The target is the Trk system potassium uptake protein TrkA.

Target sequence: MKVLVVGCGKFGVRVSEYLCRKNHDVVVIDNNPEAFHALGEEFTGKTVCGVGFDKDVLQQAGIVTSDVVISCASSDSLNAVVANIAKNIYHVPTVIARIYDPTRAKMFESMGIYTVSITRLGVDNVLEYLEENKVWRVLRKFANDDVQVIKVRVPLSLEGTPIKDLKEEGKMNVIAIERQGHSIFPLDDTICEYNDMIYFVIRKDYLNQAREKLQL

Starting minibinder: SRESKERLFRILDRAEEKLERMPPTQEVRDVLELARVLKGVFRFWSEYLEQVAKELGSSFEEVEREAEEAKTPEEIFQVLAKLYKAFIRYGQQ

This is the structural model for those sequences.
Amino acid sequence: MKVLVVGCGKFGVRVSEYLCRKNHDVVVIDNNPEAFHALGEEFTGKTVCGVGFDKDVLQQAGIVTSDVVISCASSDSLNAVVANIAKNIYHVPTVIARIYDPTRAKMFESMGIYTVSITRLGVDNVLEYLEENKVWRVLRKFANDDVQVIKVRVPLSLEGTPIKDLKEEGKMNVIAIERQGHSIFPLDDTICEYNDMIYFVIRKDYLNQAREKLQL
Amino acid sequence: SRESKERLFRILDRAEEKLERMPPTQEVRDVLELARVLKGVFRFWSEYLEQVAKELGSSFEEVEREAEEAKTPEEIFQVLAKLYKAFIRYGQQ
């Protein structure tokens, strides 16, 4: 891919170096020529010194033929405007604007600017991490939500229960057990242990009965 | 025309001046940053400004009045948004 990175701060350097490691064509724009010194030996791309919304700088950097534009300078307004120029004037297929403050995202959205908030992404990661500790976690739904793959942590009350007792023909079956970092494909006489993570396939119309069977 | 370009920059200059005199709340700082970025964009894309004026059309004088009469950062933001949308609409042609 041809990737144009606007801004050579910490985020821009890391992105540029990773993209070069993946053999992409990378051009980095920054208005401070000293910023380019942060690019290490892994960076095999080009640098262009200039203002990120300057038409001549963007064309010198090859925006016309770029597949991706990542705007990640220190100014949220600059990033939003550069991204929008790339998307709406140069028709770059993939455009990402780094927006630090999510409250500014509403301002930019009212102008029709697509934004990605780093703060919102961080909050989403924290919320996802907290969800990992649930006793009952839905991983997948399919067949018009009629069938669900569910991850369940075994309570102490079920320790010693054979897997065959956790099944219901046509309604609920066991896929695998995760125990102490290892996976087990259980047999009917396999015994579950406290704190096992058991992966089930359960029909939607059996979910309440499954919770009762698992004592949840 | 040259006059149209001068009028567009006058709108942006007026917006910036008003924001600089307001109490520096976060909203004021955000809109001021946007105004400064748009002014820079218009400077580096100056050959397109006659078409921006054309895209504004009959709304141009209304936007000038809105910039002169604006008293809040939200009112100034609406002026900036109109200029920006005219700029982008031309570029999409």

All structures and binding changes here are computed predictions, not observations.

Checked in silico, the binder edits p.Asp30Glu, p.Val37Ala and p.Phe87Tyr look like a large downgrade. In the starting binder, Asp30 forms a salt bridge with target Arg104, Val37 nestles among target Phe53, Ser77, Leu78 and Val81, and Phe87 meets target Ile85 and Ile89. The variant cannot be placed reliably, so lost hydrophobic packing is only a guess at the cause. The starting design remains the current lead.

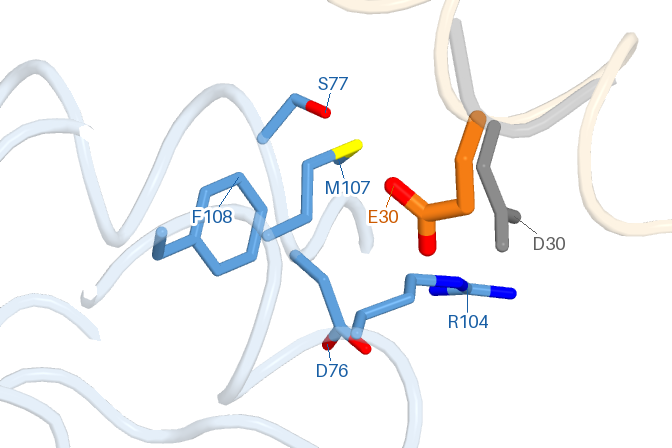
Binder p.Asp30Glu is overlaid on the earlier pose, old side chain gray and new orange, with target residues including Arg104 and Met107 in blue. Here and below, any dashes link polar atoms that lie close in one sampled model; the description keeps to bonds found in a majority of the models.

With p.Phe44Trp, predicted association seems to deteriorate. Binder Phe44 lies against target Val51, Phe53 and Asp54, whereas tryptophan loses Val51. The larger ring probably fits this loop less well.

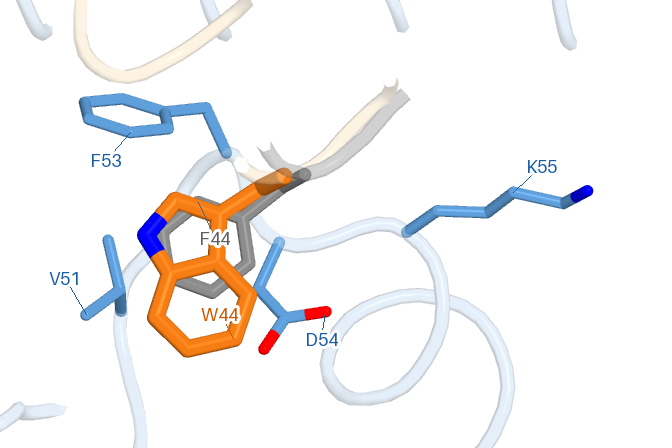
Binder p.Phe44Trp appears with target Val51, Phe53, Asp54 and Lys55.

Consider p.Gln26Asp, p.Glu33His and p.Val41Phe, which together worsen modelled binding sharply. In the current lead, Glu33 hydrogen-bonds to target Ser75 and Ser77, Val41 rests on target Phe53, and Gln26 grazes target Arg104. Broken hydrogen bonds or crowding could be responsible, but no dependable pose emerges.

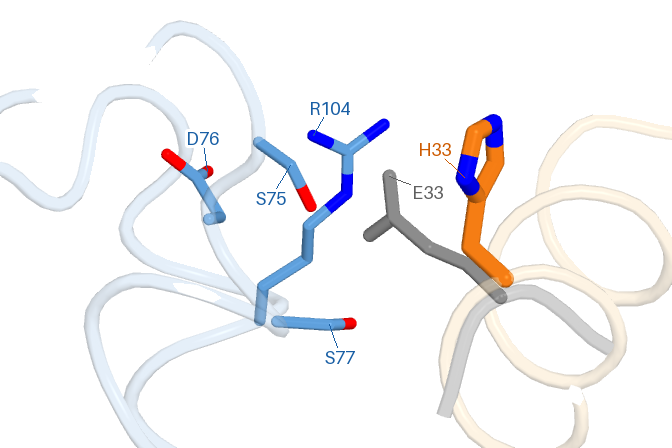
Binder p.Glu33His is shown with target Ser75, Asp76, Ser77 and Arg104.

In silico, p.Gly40Phe looks like a large downgrade. Binder Gly40, on helix 2, only brushes target Phe53, and the variant has no trustworthy placement. Glycine may allow a close approach that a ring would obstruct.

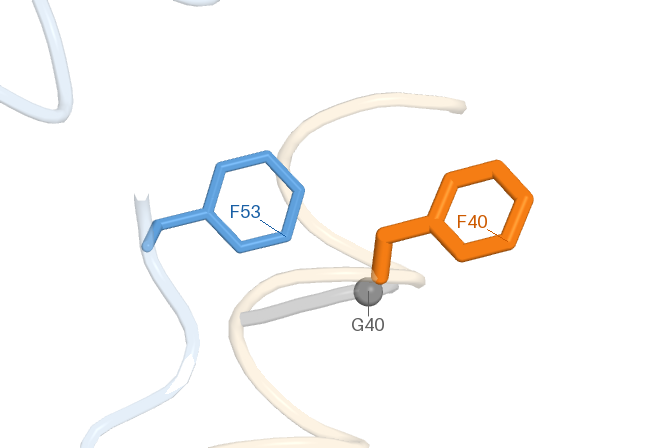
Binder p.Gly40Phe is drawn with target Phe53.

With p.Gln26Glu and p.Val37Leu, computed association seems to weaken. Binder Glu26 brings a negative charge near target Asp101, while binder Leu37 reaches the same residues as valine did. This step alone cannot distinguish charge repulsion from a poorer fit.

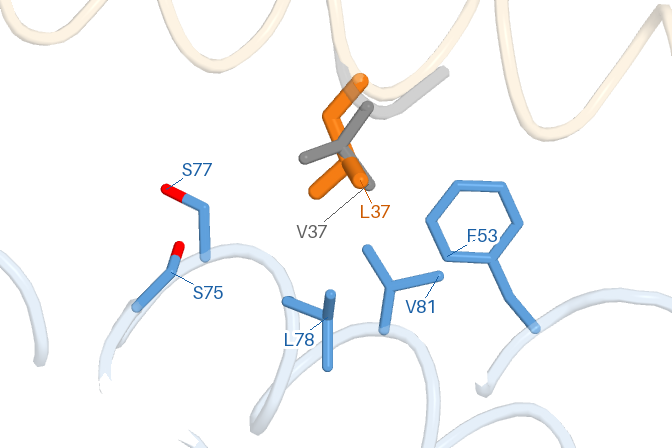
Binder p.Val37Leu appears with target Phe53, Ser77, Leu78 and Val81.

Consider p.Gly40Val with p.Trp45Ile, a pair that greatly worsens predicted binding. Binder Trp45 hydrogen-bonds to the backbone of target Phe53 and contacts target Lys55, Ile85, Ile89 and Tyr90. An isoleucine side chain cannot make that bond, and valine adds bulk at binder position 40. Either could matter, and the new pose is uncertain.

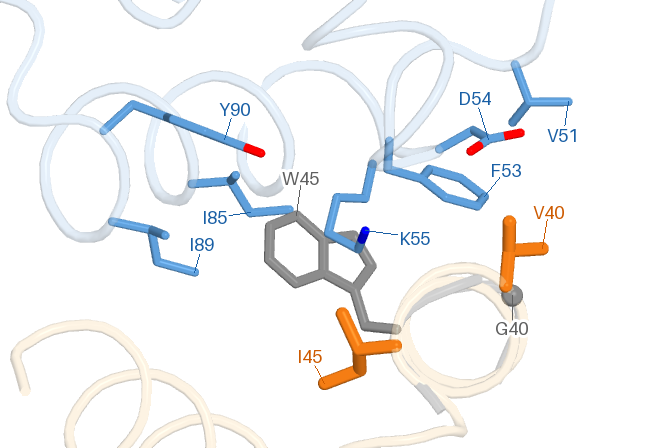
Binder p.Trp45Ile and p.Gly40Val are overlaid on the earlier pose, with target Phe53, Lys55, Ile85, Ile89 and Tyr90.

Checked computationally, p.Gly91Tyr looks like a wash. Binder Gly91, on helix 4, hardly reaches target Asn88 and Ile89. Tyrosine settles against that isoleucine, but binder Gln92 loses its packing against target Asn88. The effects may cancel, and the edit is not kept.

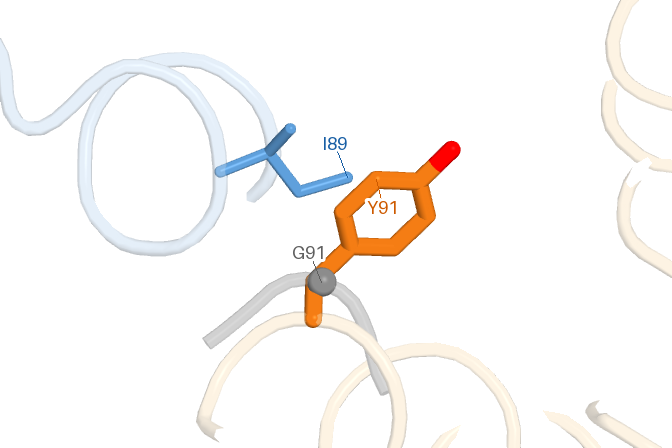
Binder p.Gly91Tyr is shown with target Ile89.

With p.Gln26Glu alone, predicted association seems to hold, and the current lead stays. The like charge near target Asp101 recurs, apparently at little cost. This points to p.Val37Leu as the liability in the earlier pair, and suggests that shape matters there as well as hydrophobicity.

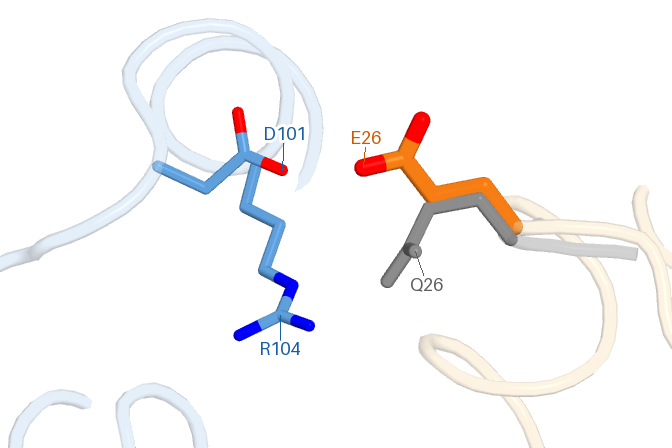
Binder p.Gln26Glu is drawn with target Asp101 and Arg104.

Take p.Glu33Asp, p.Trp45Arg and p.Lys85Gln, which together make modelled binding far worse. In the current lead, Glu33 engages the target serines, Trp45 a largely hydrophobic patch, and Lys85 target Met111. A charged arginine may suit that patch poorly, but without a reliable pose or separate edits, the cause stays open.

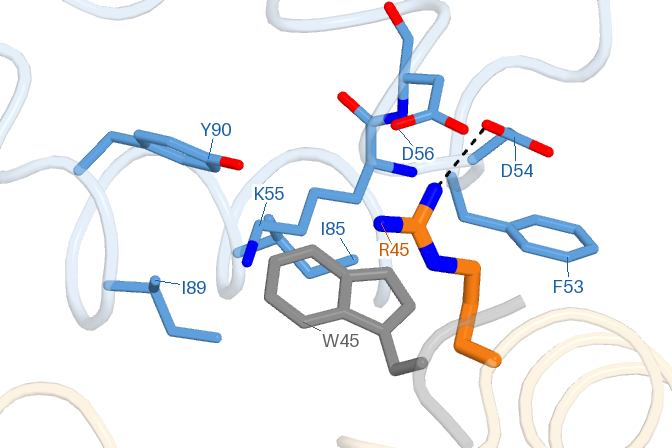
Binder p.Trp45Arg appears with target Phe53, Lys55, Ile85, Ile89 and Tyr90.

In silico, p.Glu33Gln, p.Glu47Asp and p.Ile88Asp look like a severe downgrade. Binder position 33 loses its charge, Glu47 is shortened where it forms a salt bridge with target Lys55, and an acid replaces Ile88, which lay against target Asn88 and Ile89. Each is plausibly costly, though the new contacts cannot be established.

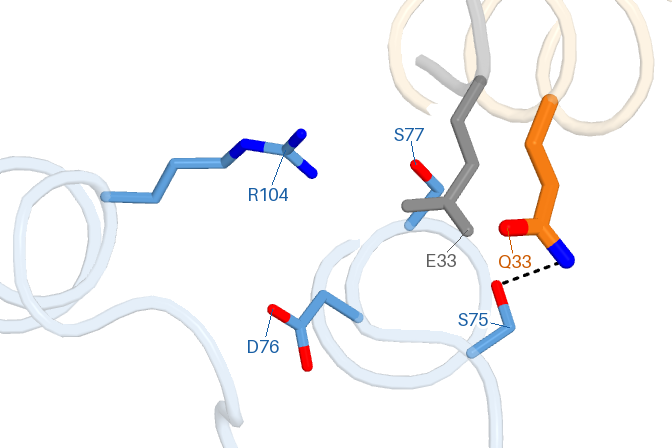
Binder p.Glu33Gln is shown with target Ser75, Asp76, Ser77 and Arg104.

With p.Leu34Met and p.Lys85Ile, modelled association seems to deteriorate. Both original binder residues lean on target Met111. Met34 still does, but Ile85 scarcely reaches it. Binder Asp30 also loses target Met107, while binder Ile88 gains target Asn84. Looser packing along the target's methionine-bearing helix may explain the decline.

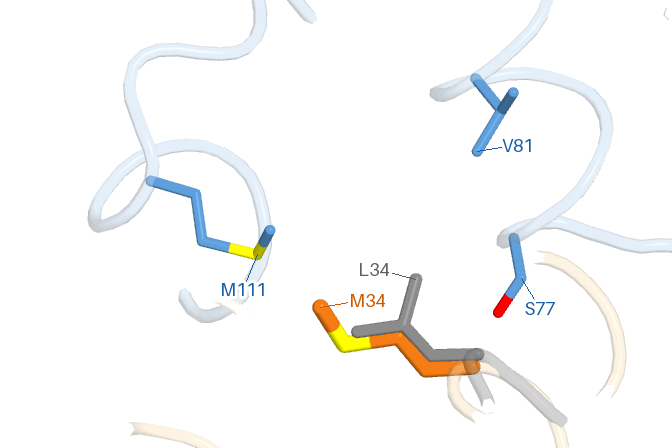
Binder p.Leu34Met is drawn with target Ser77, Val81 and Met111.

Consider p.Phe44Ser with p.Tyr90Asn, a pair that improves predicted binding. Binder Ser44 gives up the ring's contacts with target Val51 and Phe53, but hydrogen-bonds to target Asp54 and the backbone of target Lys55. A small hydroxyl side chain may suit these polar groups better than either aromatic ring. Binder position 90 has no persistent target contact before or after, although its contribution is not separated. Both edits enter the current lead.

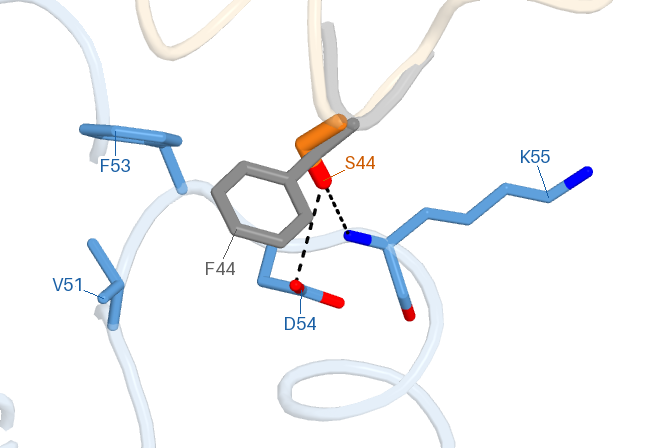
Binder p.Phe44Ser appears with target Val51, Phe53, Asp54 and Lys55.

Checked in silico, p.Glu33Asp looks like an upgrade. Binder Asp33 keeps the hydrogen bonds to target Ser75 and Ser77, and binder Leu34 takes over the packing against Ser77. The shorter acid may hold the same partners with less flexibility to lose. Its earlier poor showing therefore probably reflects the accompanying edits or the different background. It is carried forward.

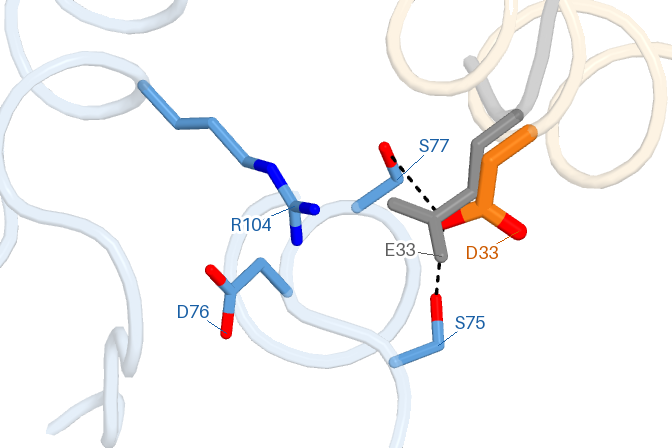
Binder p.Glu33Asp is shown with target Ser75, Asp76, Ser77 and Arg104.

With p.Val37Gln and p.Lys85Asn, computed association seems to fall steeply. Binder Gln37 retains target Ser77 and Leu78 but loses Phe53 and Val81. Binder Asn85 gives up target Met111 and a hydrogen bond that Lys85 makes to the backbone of target Ser110 in the current lead. Binder Ser44 also loses its bond to target Lys55. A polar amide in valine's hydrophobic seat is a plausible cause, though not an isolated one.

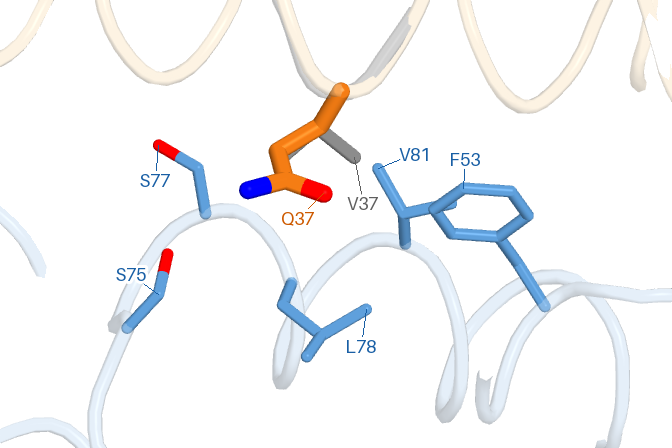
Binder p.Val37Gln is drawn with target Phe53, Ser77, Leu78 and Val81.

Consider the reversions p.Ser44Phe and p.Asn90Tyr, which worsen predicted binding. Binder Phe44 regains target Val51 and Phe53 but forfeits the bond to the backbone of target Lys55, while binder Tyr90 has no lasting target contact. Hydrogen bonding again appears more valuable here than aromatic packing.

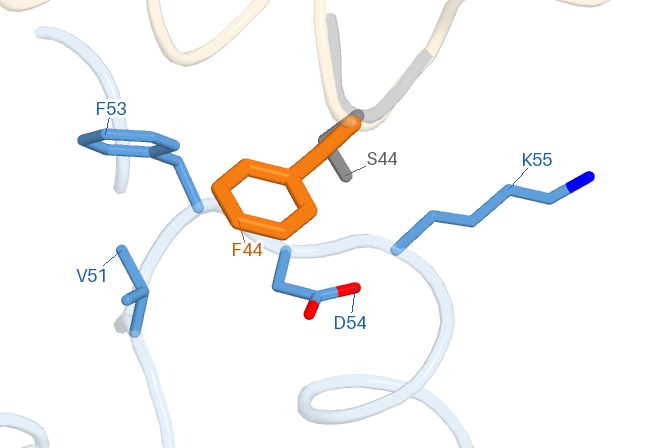
Binder p.Ser44Phe appears with target Val51, Phe53, Asp54 and Lys55.

In silico, p.Gln26Trp looks like a downgrade. Binder Gln26 skims target Arg104, but tryptophan finds no stable partner on the target. Elsewhere, binder Lys85 loses its bond to target Ser110, and binder Ile88 loses target Ile89. The local contacts do not explain these distant losses.

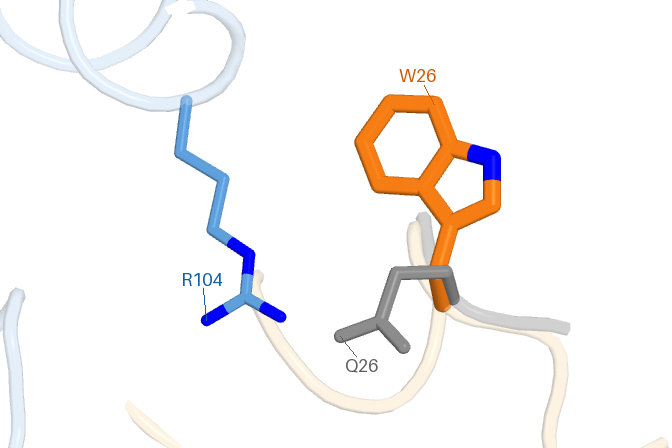
Binder p.Gln26Trp is shown with target Arg104.

With p.Tyr48Trp, p.Tyr84Phe and p.Lys85Asn, predicted association seems to improve. Binder position 48 moves from target Lys55 to Ile89. Binder Phe84 keeps its packing against target Val81, Asn84 and Met111, but loses target Ile113 and the hydrogen bond to Asn84. Binder Asn85 drops the bond to target Ser110 and only grazes Met111. Binder Leu34 leaves that methionine and gains a backbone hydrogen bond to target Ser77. Better-seated aromatic rings may outweigh the losses, but no single edit can take the credit. All three are kept.

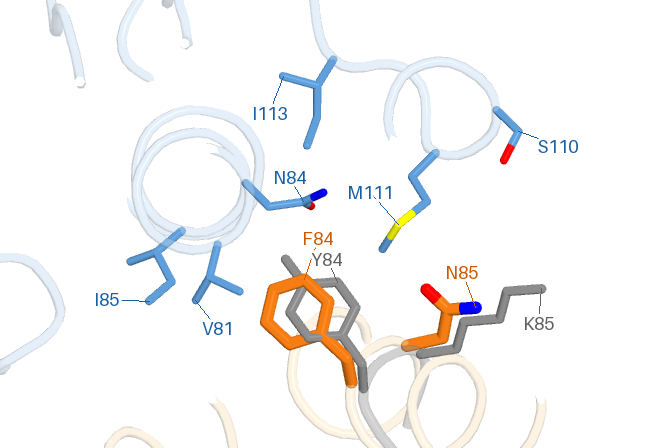
Binder p.Tyr84Phe and p.Lys85Asn are drawn with target Val81, Asn84, Ser110, Met111 and Ile113.

The best design carries p.Glu33Asp, p.Phe44Ser, p.Tyr48Trp, p.Tyr84Phe, p.Lys85Asn and p.Tyr90Asn. It is predicted to bind far better than the start, with a confidently modelled interface.

Final sequence: SRESKERLFRILDRAEEKLERMPPTQEVRDVLDLARVLKGVFRSWSEWLEQVAKELGSSFEEVEREAEEAKTPEEIFQVLAKLFNAFIRNGQQ

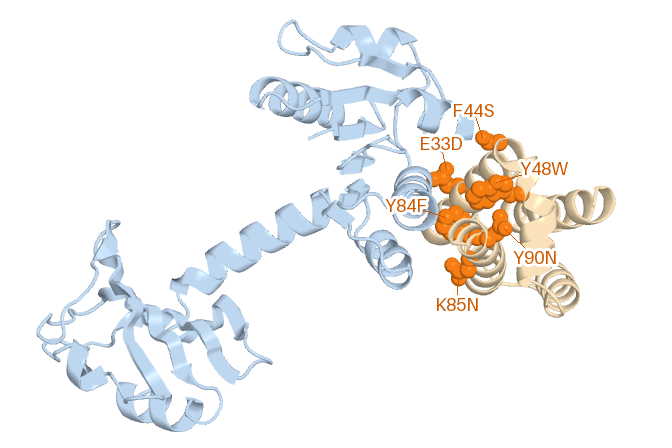
The final complex shows the target in pale blue and the binder in pale orange, with side chains that differ from the start as orange spheres.

Against this target, the predictions favor a hydrophobic centre built from binder helices 2 and 4. Binder Val37 fits among target Phe53, Leu78 and Val81, with binder Gly40 and Val41 beside Phe53. Binder Trp45 both bonds to the target backbone and covers target Ile85, Ile89 and Tyr90. Binder Trp48, Phe87 and Ile88 gather around target Ile89, while binder Phe77 and Phe84 meet target Met107 and Met111, respectively. Several of these preferences rest only on contacts or grouped edits.

Around that centre, the predictions favor short polar side chains: aspartate at binder position 33 for target Ser75 and Ser77, and probably serine at 44 for the backbone of target Lys55. The best design also retains salt bridges from binder Asp30 and Glu47 to target Arg104 and Lys55, and a hydrogen bond from binder Gln92 to target Asn88. On the binder, the predictions argue against bulk at 40, aromatic rings at 44 and tryptophan at 26, and, less directly, against replacing Val37 or Trp45.